Editing an antibody against a putative Clostridium restriction endonuclease

Target, a putative restriction endonuclease from Clostridium: MPTIKNEINNMNWRRFEIFSAKLFSLTGDYTYEITPKTNDKGKDVILKKRGETVYLECKHHKKKIGREVAQKLCGSMIADNISSGIIVTLNGANNNCLEYCSKLEKSKIAKISIEVVNLEDLILKCLNLNAYTVYEIAGIPNKYINIS

Starting antibody Fv, numbered sequentially along its heavy (H:) and light (L:) chains: VH: DVQLQESGPSLVKPSQTLSLTCSVTGDSVTSGHSSWIRKFPGNRLEYMGYVDYDGDTYYNPSLKSRISITRDTSKNQYYLDLNSVTTEDTATYYCANKGLEYWGQGTLVTVSA VL: DIVLTQSPATLSVTPGNSVSLSCRASQSIGELLHWYQQKSHESPRLLIKYASERLSGIPSRFSGSGSGTDFTLSINSVETEDFGMYFCQQEWSDPLTFGGGTKLEIK

Structure prediction before any mutation:
């Protein structure tokens, strides 16, 4: 059995998007919708529960993400009146991106929260689920999981 | 309405760099992943790599760092450079985007002395 | 790399009959398998994404099925315009890989 860390690192970007949607859905008790790429509106996934909506942008990225990723997500959030967003990465964000997100959170006009989630954070979320669930959302058949 | 068109030389000498351009109309080159694929004689397709909307790249390890994919957002174009070509690089080269939903018409590149 | 094995390599059919094309993956790829048609002197055309999702504008005689390692493209009542090459492609892991293709030709 490959480790979930190795599976995440080897995913194609579309598989990473699907995996992230399912992982956040299960760990946060959200429903999810993956947006069509032909009509990209600045976010990859929409998470919803009880009047709360969160926009998710997924970057299967070797390098730290830059400010332009947060700016794209912020634009979509403002256009749709969404106050909560998450960027899912492998290696986190550079200082320019983090500074931008901090300015948004501290703004007296825009009440925008964007959280950056890296690979270590994703692994911690996986640890909050049982092994069957983690491998199922990664698309690994249950027959490879030893129950007894 | 999205259209892609490959351009560049049809003949390249061994050891030179193969350089191709993909011109995109009907959408921005920054709207998603911009890919290159090639088809060898005998109908074998090989995914070469991409550049995404924020400039990050992926390259097929089979190309052994000979490949570079770049873009010019002001011209709405992206580019393939393949270094140190051999006759085994003779193929039809395609650009594609939107998760390989839209493809250019392809351009045949022959590598011959 | 994930190897996709398509069979048969060539499939001869009389128009009006139905056919099935096989694609087998070297490991489980869930449903992240796509089907393309390529006619002579044309670029590939995406027909089916995610194993079974037909793209808009693709005739209903095309359908896809399967998950894991075994996938099938079915063409009910083949028409003369359907002859050409068919490729499967996986989007499970990088590098993306294609099958070797099945040539659909007139019997």
């Amino acid at each position: 059995m490959p480790t979930i860390k190795n599976e995440i690192n080897n995913m194609n970007w579309r598989r990473f998007e699907i995996f992230s949607a399912k992982l956040f859905s299960l760990t946060g008790d959200y429903t999810y919708e993956i947006t069509p790429k032909t009509n990209d509106k600045g976010k990859d996934v929409i998470l919803k529960k009880r009047g709360e909506t969160v926009y998710l942008e997924c970057k299967h990225h070797k390098k730290k993400i830059g400010r332009e990723v947060a700016q794209k997500l912020c634009g979509s959030m403002i256009a749709d009146n969404i106050s909560s967003g998450i960027i899912v990465t492998l290696n986190g964000a550079n200082n320019n991106c983090l500074e931008y997100c901090s300015k948004l959170e501290k703004s007296k006009i825009a009440k925008i929260s964007i959280e950056v989630v890296n690979l270590e954070d994703l692994i911690l979320k996986c640890l909050n689920l049982n092994a069957y669930t983690v491998y199922e959302i990664a698309g690994i058949p249950n027959k490879y999981i030893n129950i007894s | 309405d999205v259209q892609l068109q490959e351009s560049g030389p049809s003949l390249v000498k061994p050891s030179q760099t193969l350089s191709l351009t993909c011109s995109v109309t009907g959408d921005s080159v920054t709207s998603g992943h911009s890919s290159w694929i090639r088809k060898f004689p005998g109908n074998r397709l090989e995914y070469m790599g991409y550049v995404d909307y924020d400039g990050d790249t992926y390259y097929n390890p089979s190309l052994k760092s000979r490949i570079s994919i770049t873009r010019d957002t002001s011209k709405n174009q992206y580019y393939l450079d393949l270094n140190s070509v051999t006759t085994e690089d003779t193929a039809t080269y395609y650009c594609a985007n939107k998760g390989l939903e839209y493809w250019g018409q392809g351009t045949l590149v022959t590598v011959s002395a | 790399d994930i190897v996709l094995t398509q069979s048969p390599a060539t499939l001869s059919v009389t128009p009006g009959n139905s056919v099935s094309l096989s694609c087998r993956a070297s490991q489980s790829i869930g449903e992240l398998l796509h089907w393309y048609q390529q006619k002579s002197h044309e670029s590939p055309r995406l027909l089916i994404k995610y194993a079974s999702e037909r793209l808009s504008g693709i005739p209903s005689r095309f359908s896809g099925s399967g998950s894991g390692t075994d996938f099938t493209l079915s063409i009910n009542s083949v028409e003369t315009e359907d002859f050409g090459m068919y490729f499967c492609q996986q989007e499970w892991s990088d590098p993306l890989t294609f099958g070797g293709g099945t040539k659909l030709e007139i019997k």

All structures and outcomes here are computed, and none is measured by experiment.

What's the likely effect of phenylalanine in place of H:His33, glutamate in place of L:Ser28 and proline in place of L:Asp94? Prediction: a large loss in binding. In the parent, the best design so far, H:His33 rests against target Trp13, L:Ser28 grazes target Pro141 and L:Asp94 hydrogen-bonds to target Asn12 (target residues carry no prefix). Proline cannot make that side-chain bond, but the variant has no reliable pose and no single edit can be blamed.

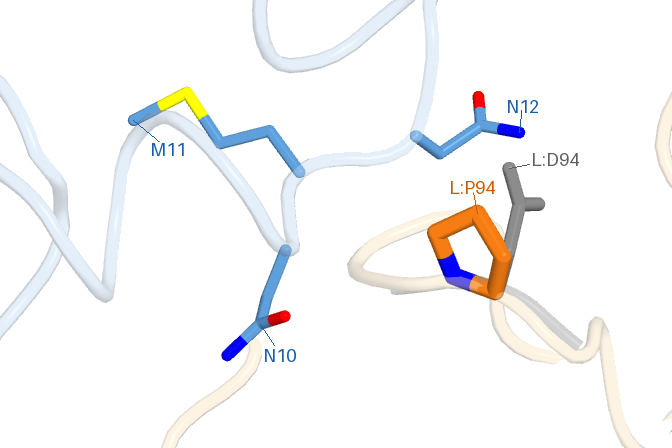
Proline in place of L:Asp94, laid onto the parent's pose near Asn10, Met11 and Asn12, with the old side chain gray, the new orange and the target blue. Dashes in these pictures mark polar contacts in a single prediction; a bond that most other predictions lack is treated as absent in the text.

Is asparagine in place of L:Asp94 an upgrade? Prediction: no, a downgrade. This CDR-L3 residue still touches and hydrogen-bonds to Asn12, and H:Tyr53 gains contact with Val69. The contacts don't explain the loss, though charged aspartate may be the better hydrogen-bond acceptor.

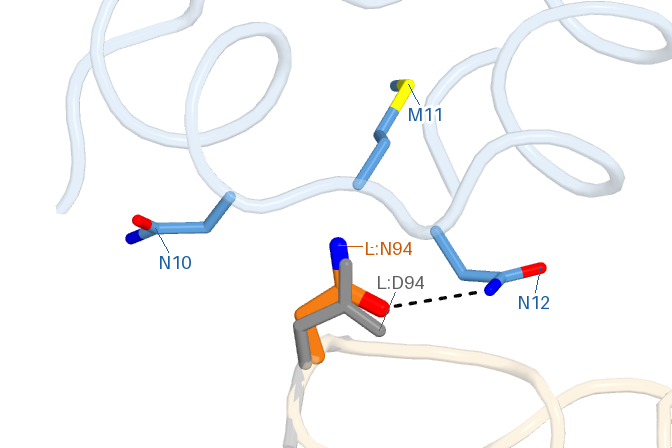
Asparagine in place of L:Asp94, with Asn10, Met11 and Asn12.

What would you expect serine in place of H:Asp52, serine in place of L:Gly30 and aspartate in place of L:Leu96 to do to binding? Prediction: probably weaken it greatly. No dependable pose emerges. In the parent, H:Asp52 forms a salt bridge with Lys59, L:Gly30 brushes Gly139 and L:Leu96 lies against Asn12. Removing one charge or introducing another could be responsible.

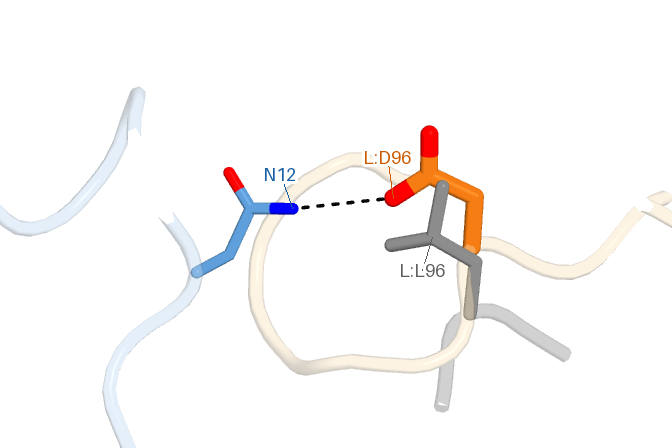
Aspartate in place of L:Leu96, with Asn12.

Do histidine in place of H:Asp54, tryptophan in place of H:Asp56 and leucine in place of L:Trp92 render the binder less effective? Prediction: yes, far less effective. The parent's H:Asp54 pairs with Lys59, H:Asp56 hydrogen-bonds to His61, and L:Trp92 covers Arg15 and Gly139 while its backbone bonds to Asn12 and Arg15. Both sides of the interface change together, and the variant cannot be placed with confidence.

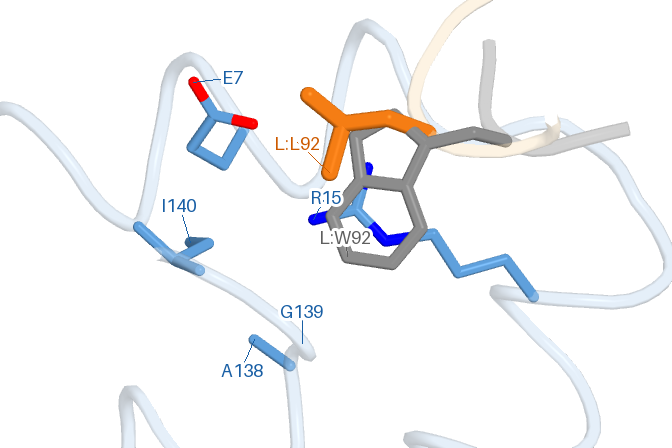
Leucine in place of L:Trp92, with Arg15, Ala138, Gly139 and Ile140.

How should a variant with tyrosine in place of H:Asp52, serine in place of L:Gly30 and alanine in place of L:Leu96 rank? Prediction: far below the parent. H:Tyr52 hydrogen-bonds to Glu57 and touches Lys59, but cannot keep the salt bridge. Neither L:Ser30 nor L:Ala96 stays in contact with the target. Both variants lacking H:Asp52 fare badly, suggesting its charge matters, although both also alter the same light-chain positions.

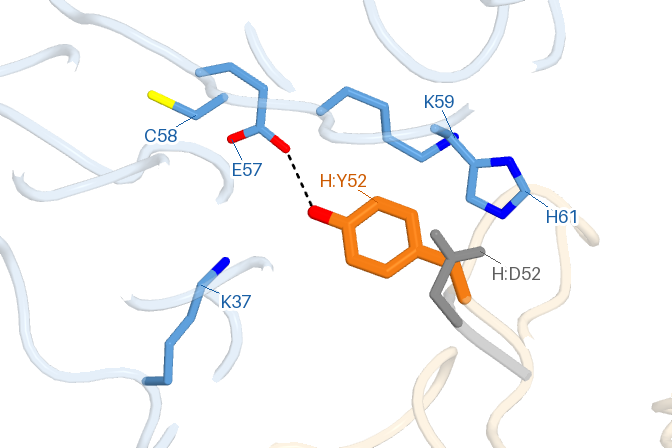
Tyrosine in place of H:Asp52, with Glu57, Lys59 and His61.

What's the likely effect of valine in place of H:His33? Prediction: a large loss in binding. This CDR-H1 edit alone leaves the pose uncertain. A short, branched side chain may be a poor substitute for histidine's flat, polar ring against Trp13.

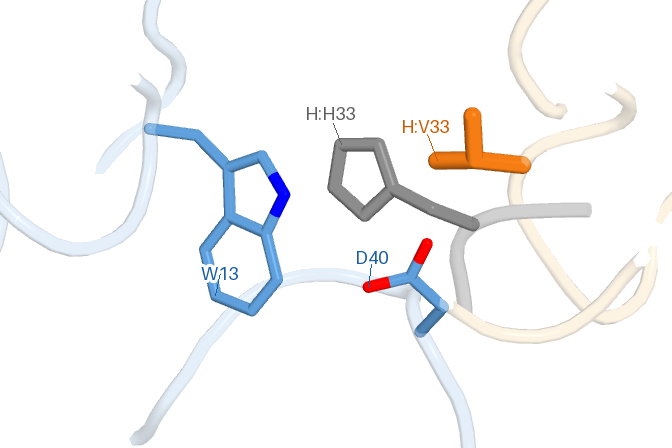
Valine in place of H:His33, with Trp13 and Asp40.

Is leucine in place of L:Trp92, by itself, an upgrade? Prediction: no, a downgrade. The antibody adopts a different pose, with L:Leu92 meeting Ile78 and losing the contacts with Asn12, Arg15 and Gly139. Tryptophan's broad ring probably helps hold CDR-L3 where its backbone can hydrogen-bond.

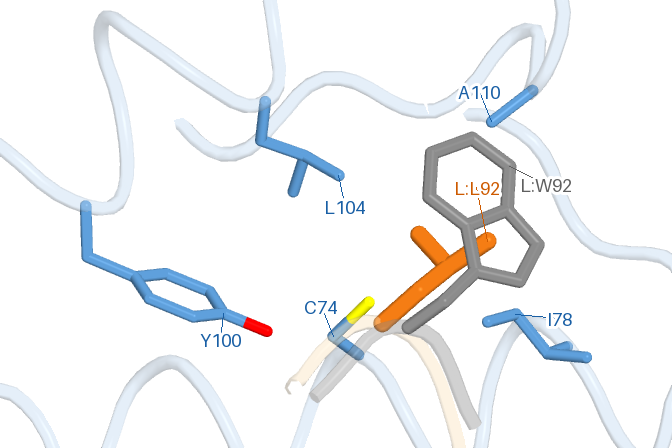
Leucine in place of L:Trp92, with the old binder laid onto the new pose near Cys74, Ile78 and Tyr100.

What would you expect from valine in place of H:His33, tyrosine in place of H:Glu101 and tyrosine in place of L:Glu91? Prediction: probably much weaker binding, with no trustworthy pose. In the parent, H:Glu101 just reaches Thr38 and L:Glu91 forms a salt bridge with Arg14. The valine is already very costly alone, so this says little about either tyrosine.

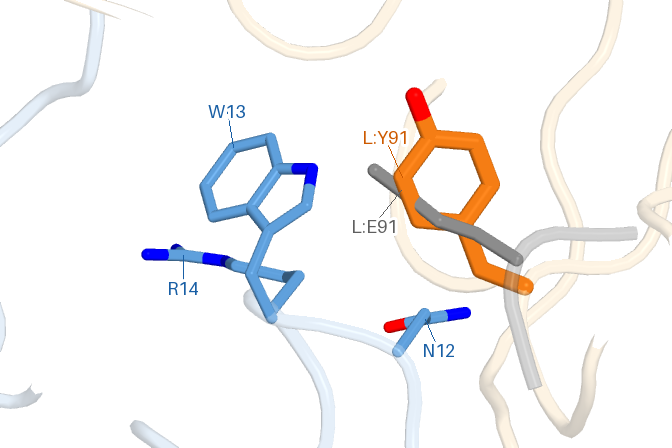
Tyrosine in place of L:Glu91, with Asn12, Trp13 and Arg14.

Does tyrosine in place of H:Asp56 render the binder less effective? Prediction: no, more effective. This CDR-H2 position gives up its hydrogen bond to His61 but stays against that residue and bonds to the Lys62 backbone. H:Asp52 now hydrogen-bonds to His61 and H:Tyr53 meets Val69, while H:Asp54 loses its salt bridge with Lys59. The longer, aromatic side chain seems to cover this target loop better. This variant becomes the parent.

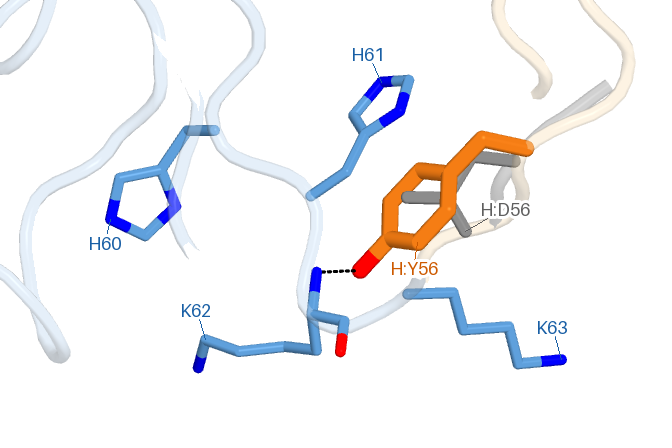
Tyrosine in place of H:Asp56, with His60, His61, Lys62 and Lys63.

How should isoleucine in place of H:His33 rank? Prediction: far below the parent. Isoleucine still touches Trp13, and H:Asp54 regains Lys59, but it also nears the like-charged Glu57, and H:Tyr53 leaves Val69. Together with the valine result, this suggests that greasy contact cannot replace histidine's shape or polarity.

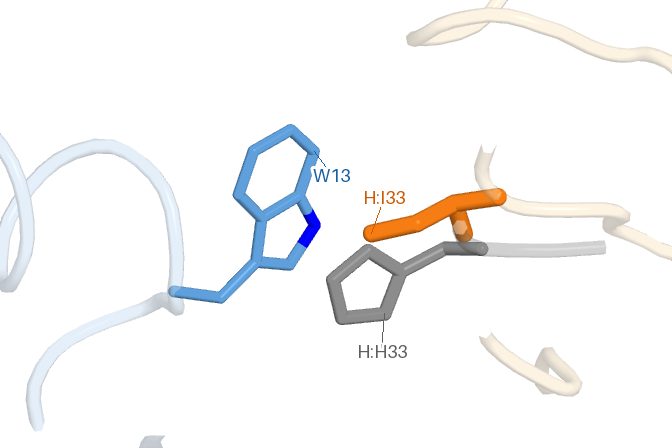
Isoleucine in place of H:His33, with Trp13.

What's the likely effect of glutamate in place of L:Leu55, glutamine in place of L:Glu91 and valine in place of L:Leu96? Prediction: a gain in binding. L:Gln91 trades the Arg14 salt bridge for a hydrogen bond to Asn12 and still touches both residues. An amide can donate as well as accept, which may suit asparagine. L:Val96 only skims Asn12, and neither residue at L:55 has lasting target contact. H:Lys98 takes over from H:Tyr50 against Trp13. The credit cannot be divided, and all three edits pass into the new parent.

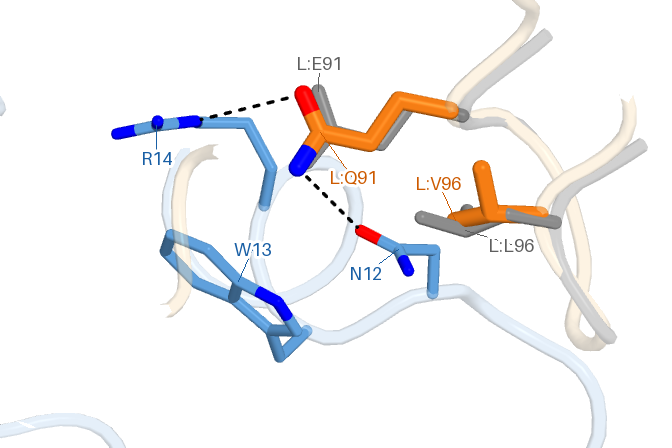
Glutamine in place of L:Glu91 and valine in place of L:Leu96, with Asn12, Trp13 and Arg14.

Is a variant with phenylalanine in place of H:Thr30, glycine in place of H:Tyr53 and proline in place of L:Gln91 an upgrade? Prediction: no, a downgrade. H:Phe30 leans on Lys72, which threonine only grazed, and both new heavy-chain residues bond to it through their backbones. However, glycine gives up tyrosine's hydrogen bond to Glu57 and its contacts with Lys59 and Val69, and proline drops the bond to Asn12. The H:Asp52 salt bridge also goes. These losses may outweigh new salt bridges from H:Asp54 to Lys59 and Lys72.

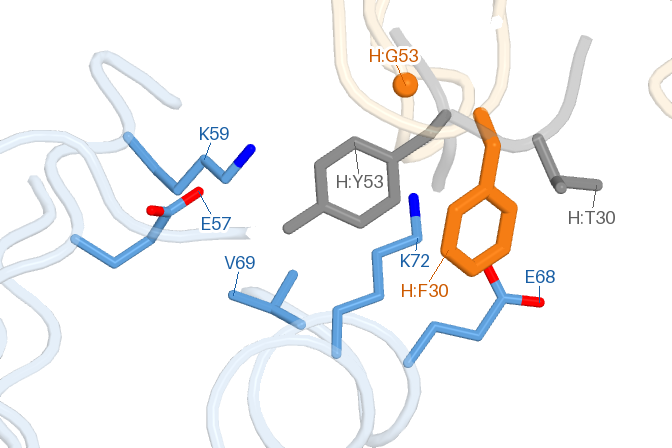
Glycine in place of H:Tyr53 and phenylalanine in place of H:Thr30, with Glu57, Lys59, Val69 and Lys72.

What would you expect glutamate in place of H:Gly32, asparagine in place of H:Tyr56 and phenylalanine in place of L:Leu32 to do to binding? Prediction: probably nothing. H:Glu32 adds a salt bridge with Lys72, and L:Phe32 keeps Arg15 while reaching Ile18. H:Asn56 retains His61 but loses tyrosine's contact with Lys63, and H:Asp52 lets go of His61. Gains and losses may cancel, and the parent stays.

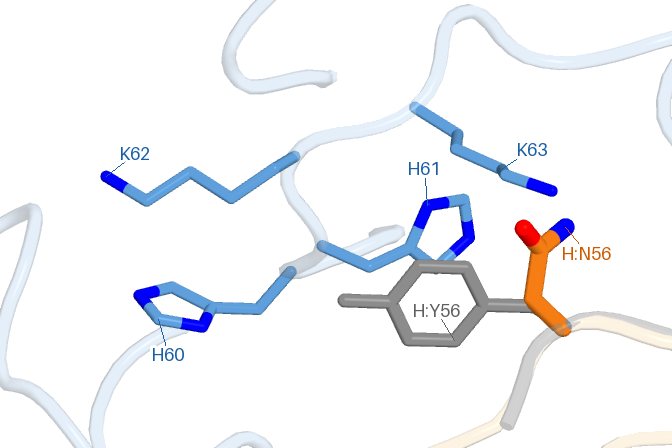
Asparagine in place of H:Tyr56, with His61, Lys62 and Lys63.

Does histidine in place of H:Tyr53 render the binder less effective? Prediction: yes, less effective. Histidine hydrogen-bonds to Glu57 and Lys59 and still touches Lys72, but loses Val69. The pose shifts, bringing H:Asp54 close to the like-charged Glu57. Tyrosine's larger ring seems to fill this spot better, a benefit that extra hydrogen bonding does not replace.

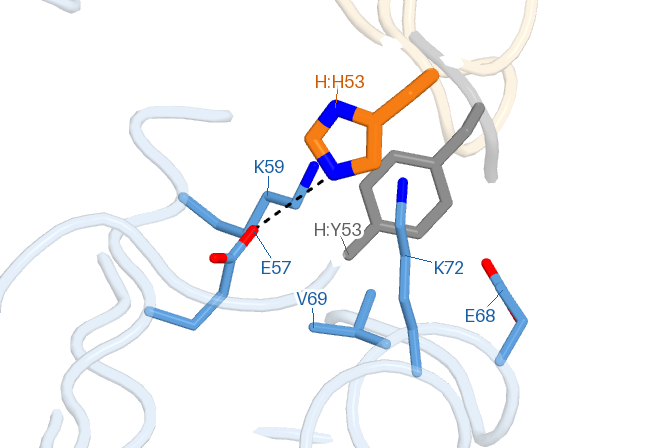
Histidine in place of H:Tyr53, with Glu57, Lys59, Val69 and Lys72.

How should aspartate in place of H:Thr30 rank? Prediction: level with the parent. A glancing contact with Lys72 becomes a salt bridge, and aspartate also touches Asn39. The ion pair may only repay the cost of stripping water from both charges. The edit is not kept.

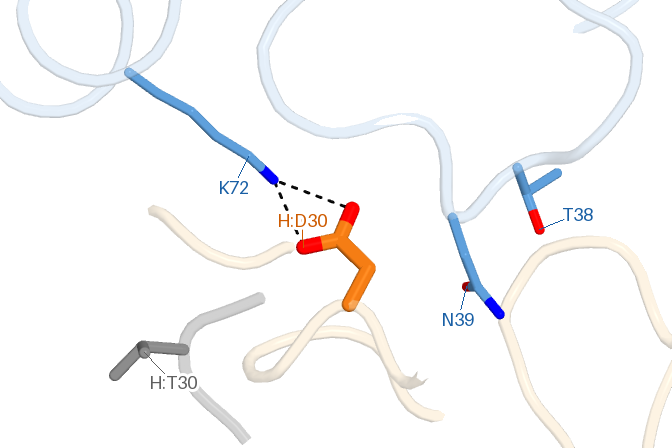
Aspartate in place of H:Thr30, with the old binder laid onto the new pose near Thr38, Asn39 and Lys72.

What's the likely effect of serine in place of H:Asp54? Prediction: no real change. Serine keeps Glu68 and loses Val69, while H:Tyr56 regains its bond to the Lys62 backbone. This parent's aspartate has no salt bridge and sits beside an acidic residue, so its charge appears dispensable. The parent stays.

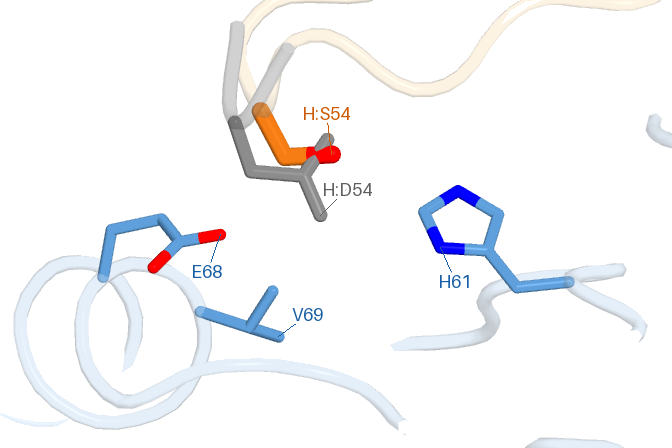
Serine in place of H:Asp54, with His61, Glu68 and Val69.

The best design carries tyrosine in place of H:Asp56, glutamate in place of L:Leu55, glutamine in place of L:Glu91 and valine in place of L:Leu96. It has a confidently modelled interface and is predicted to bind far better than the start.

Final sequence: VH: DVQLQESGPSLVKPSQTLSLTCSVTGDSVTSGHSSWIRKFPGNRLEYMGYVDYDGYTYYNPSLKSRISITRDTSKNQYYLDLNSVTTEDTATYYCANKGLEYWGQGTLVTVSA VL: DIVLTQSPATLSVTPGNSVSLSCRASQSIGELLHWYQQKSHESPRLLIKYASERESGIPSRFSGSGSGTDFTLSINSVETEDFGMYFCQQQWSDPVTFGGGTKLEIK

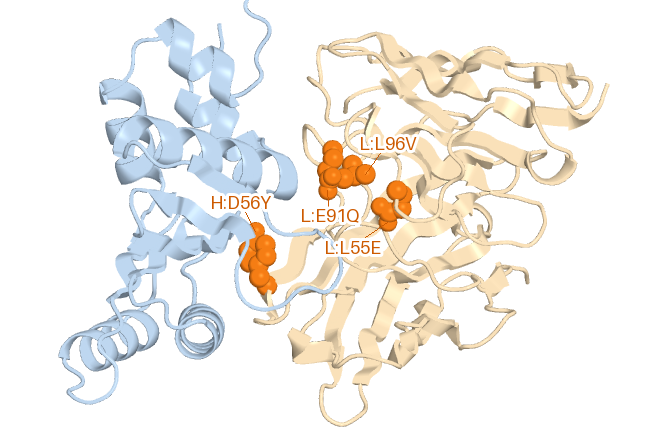
The whole final complex, with the target pale blue, the binder pale orange and side chains that differ from the start as orange spheres.

On the heavy chain, the predictions favor tyrosine at H:53 across Glu57, Lys59, Val69 and Lys72, and tyrosine at H:56 along His61 and Lys63. They also support aspartate at H:52 facing Lys59, though it is never changed alone. Histidine is preferred at H:33, near Trp13, even though it is not among the final model's contacts, while H:30 and H:54 tolerate small polar or acidic residues.

On the light chain, they favor tryptophan at L:92 over Arg15 and Gly139, and hydrogen-bonding partners for Asn12: aspartate at L:94 and glutamine at L:91, the latter supported only alongside L:Glu55 and L:Val96. L:Tyr50, never edited, bonds to Arg14. The predictions argue against branched aliphatic residues at H:33, against shrinking the rings at H:53 or L:92, and against counting on an added salt bridge to Lys72 for a gain.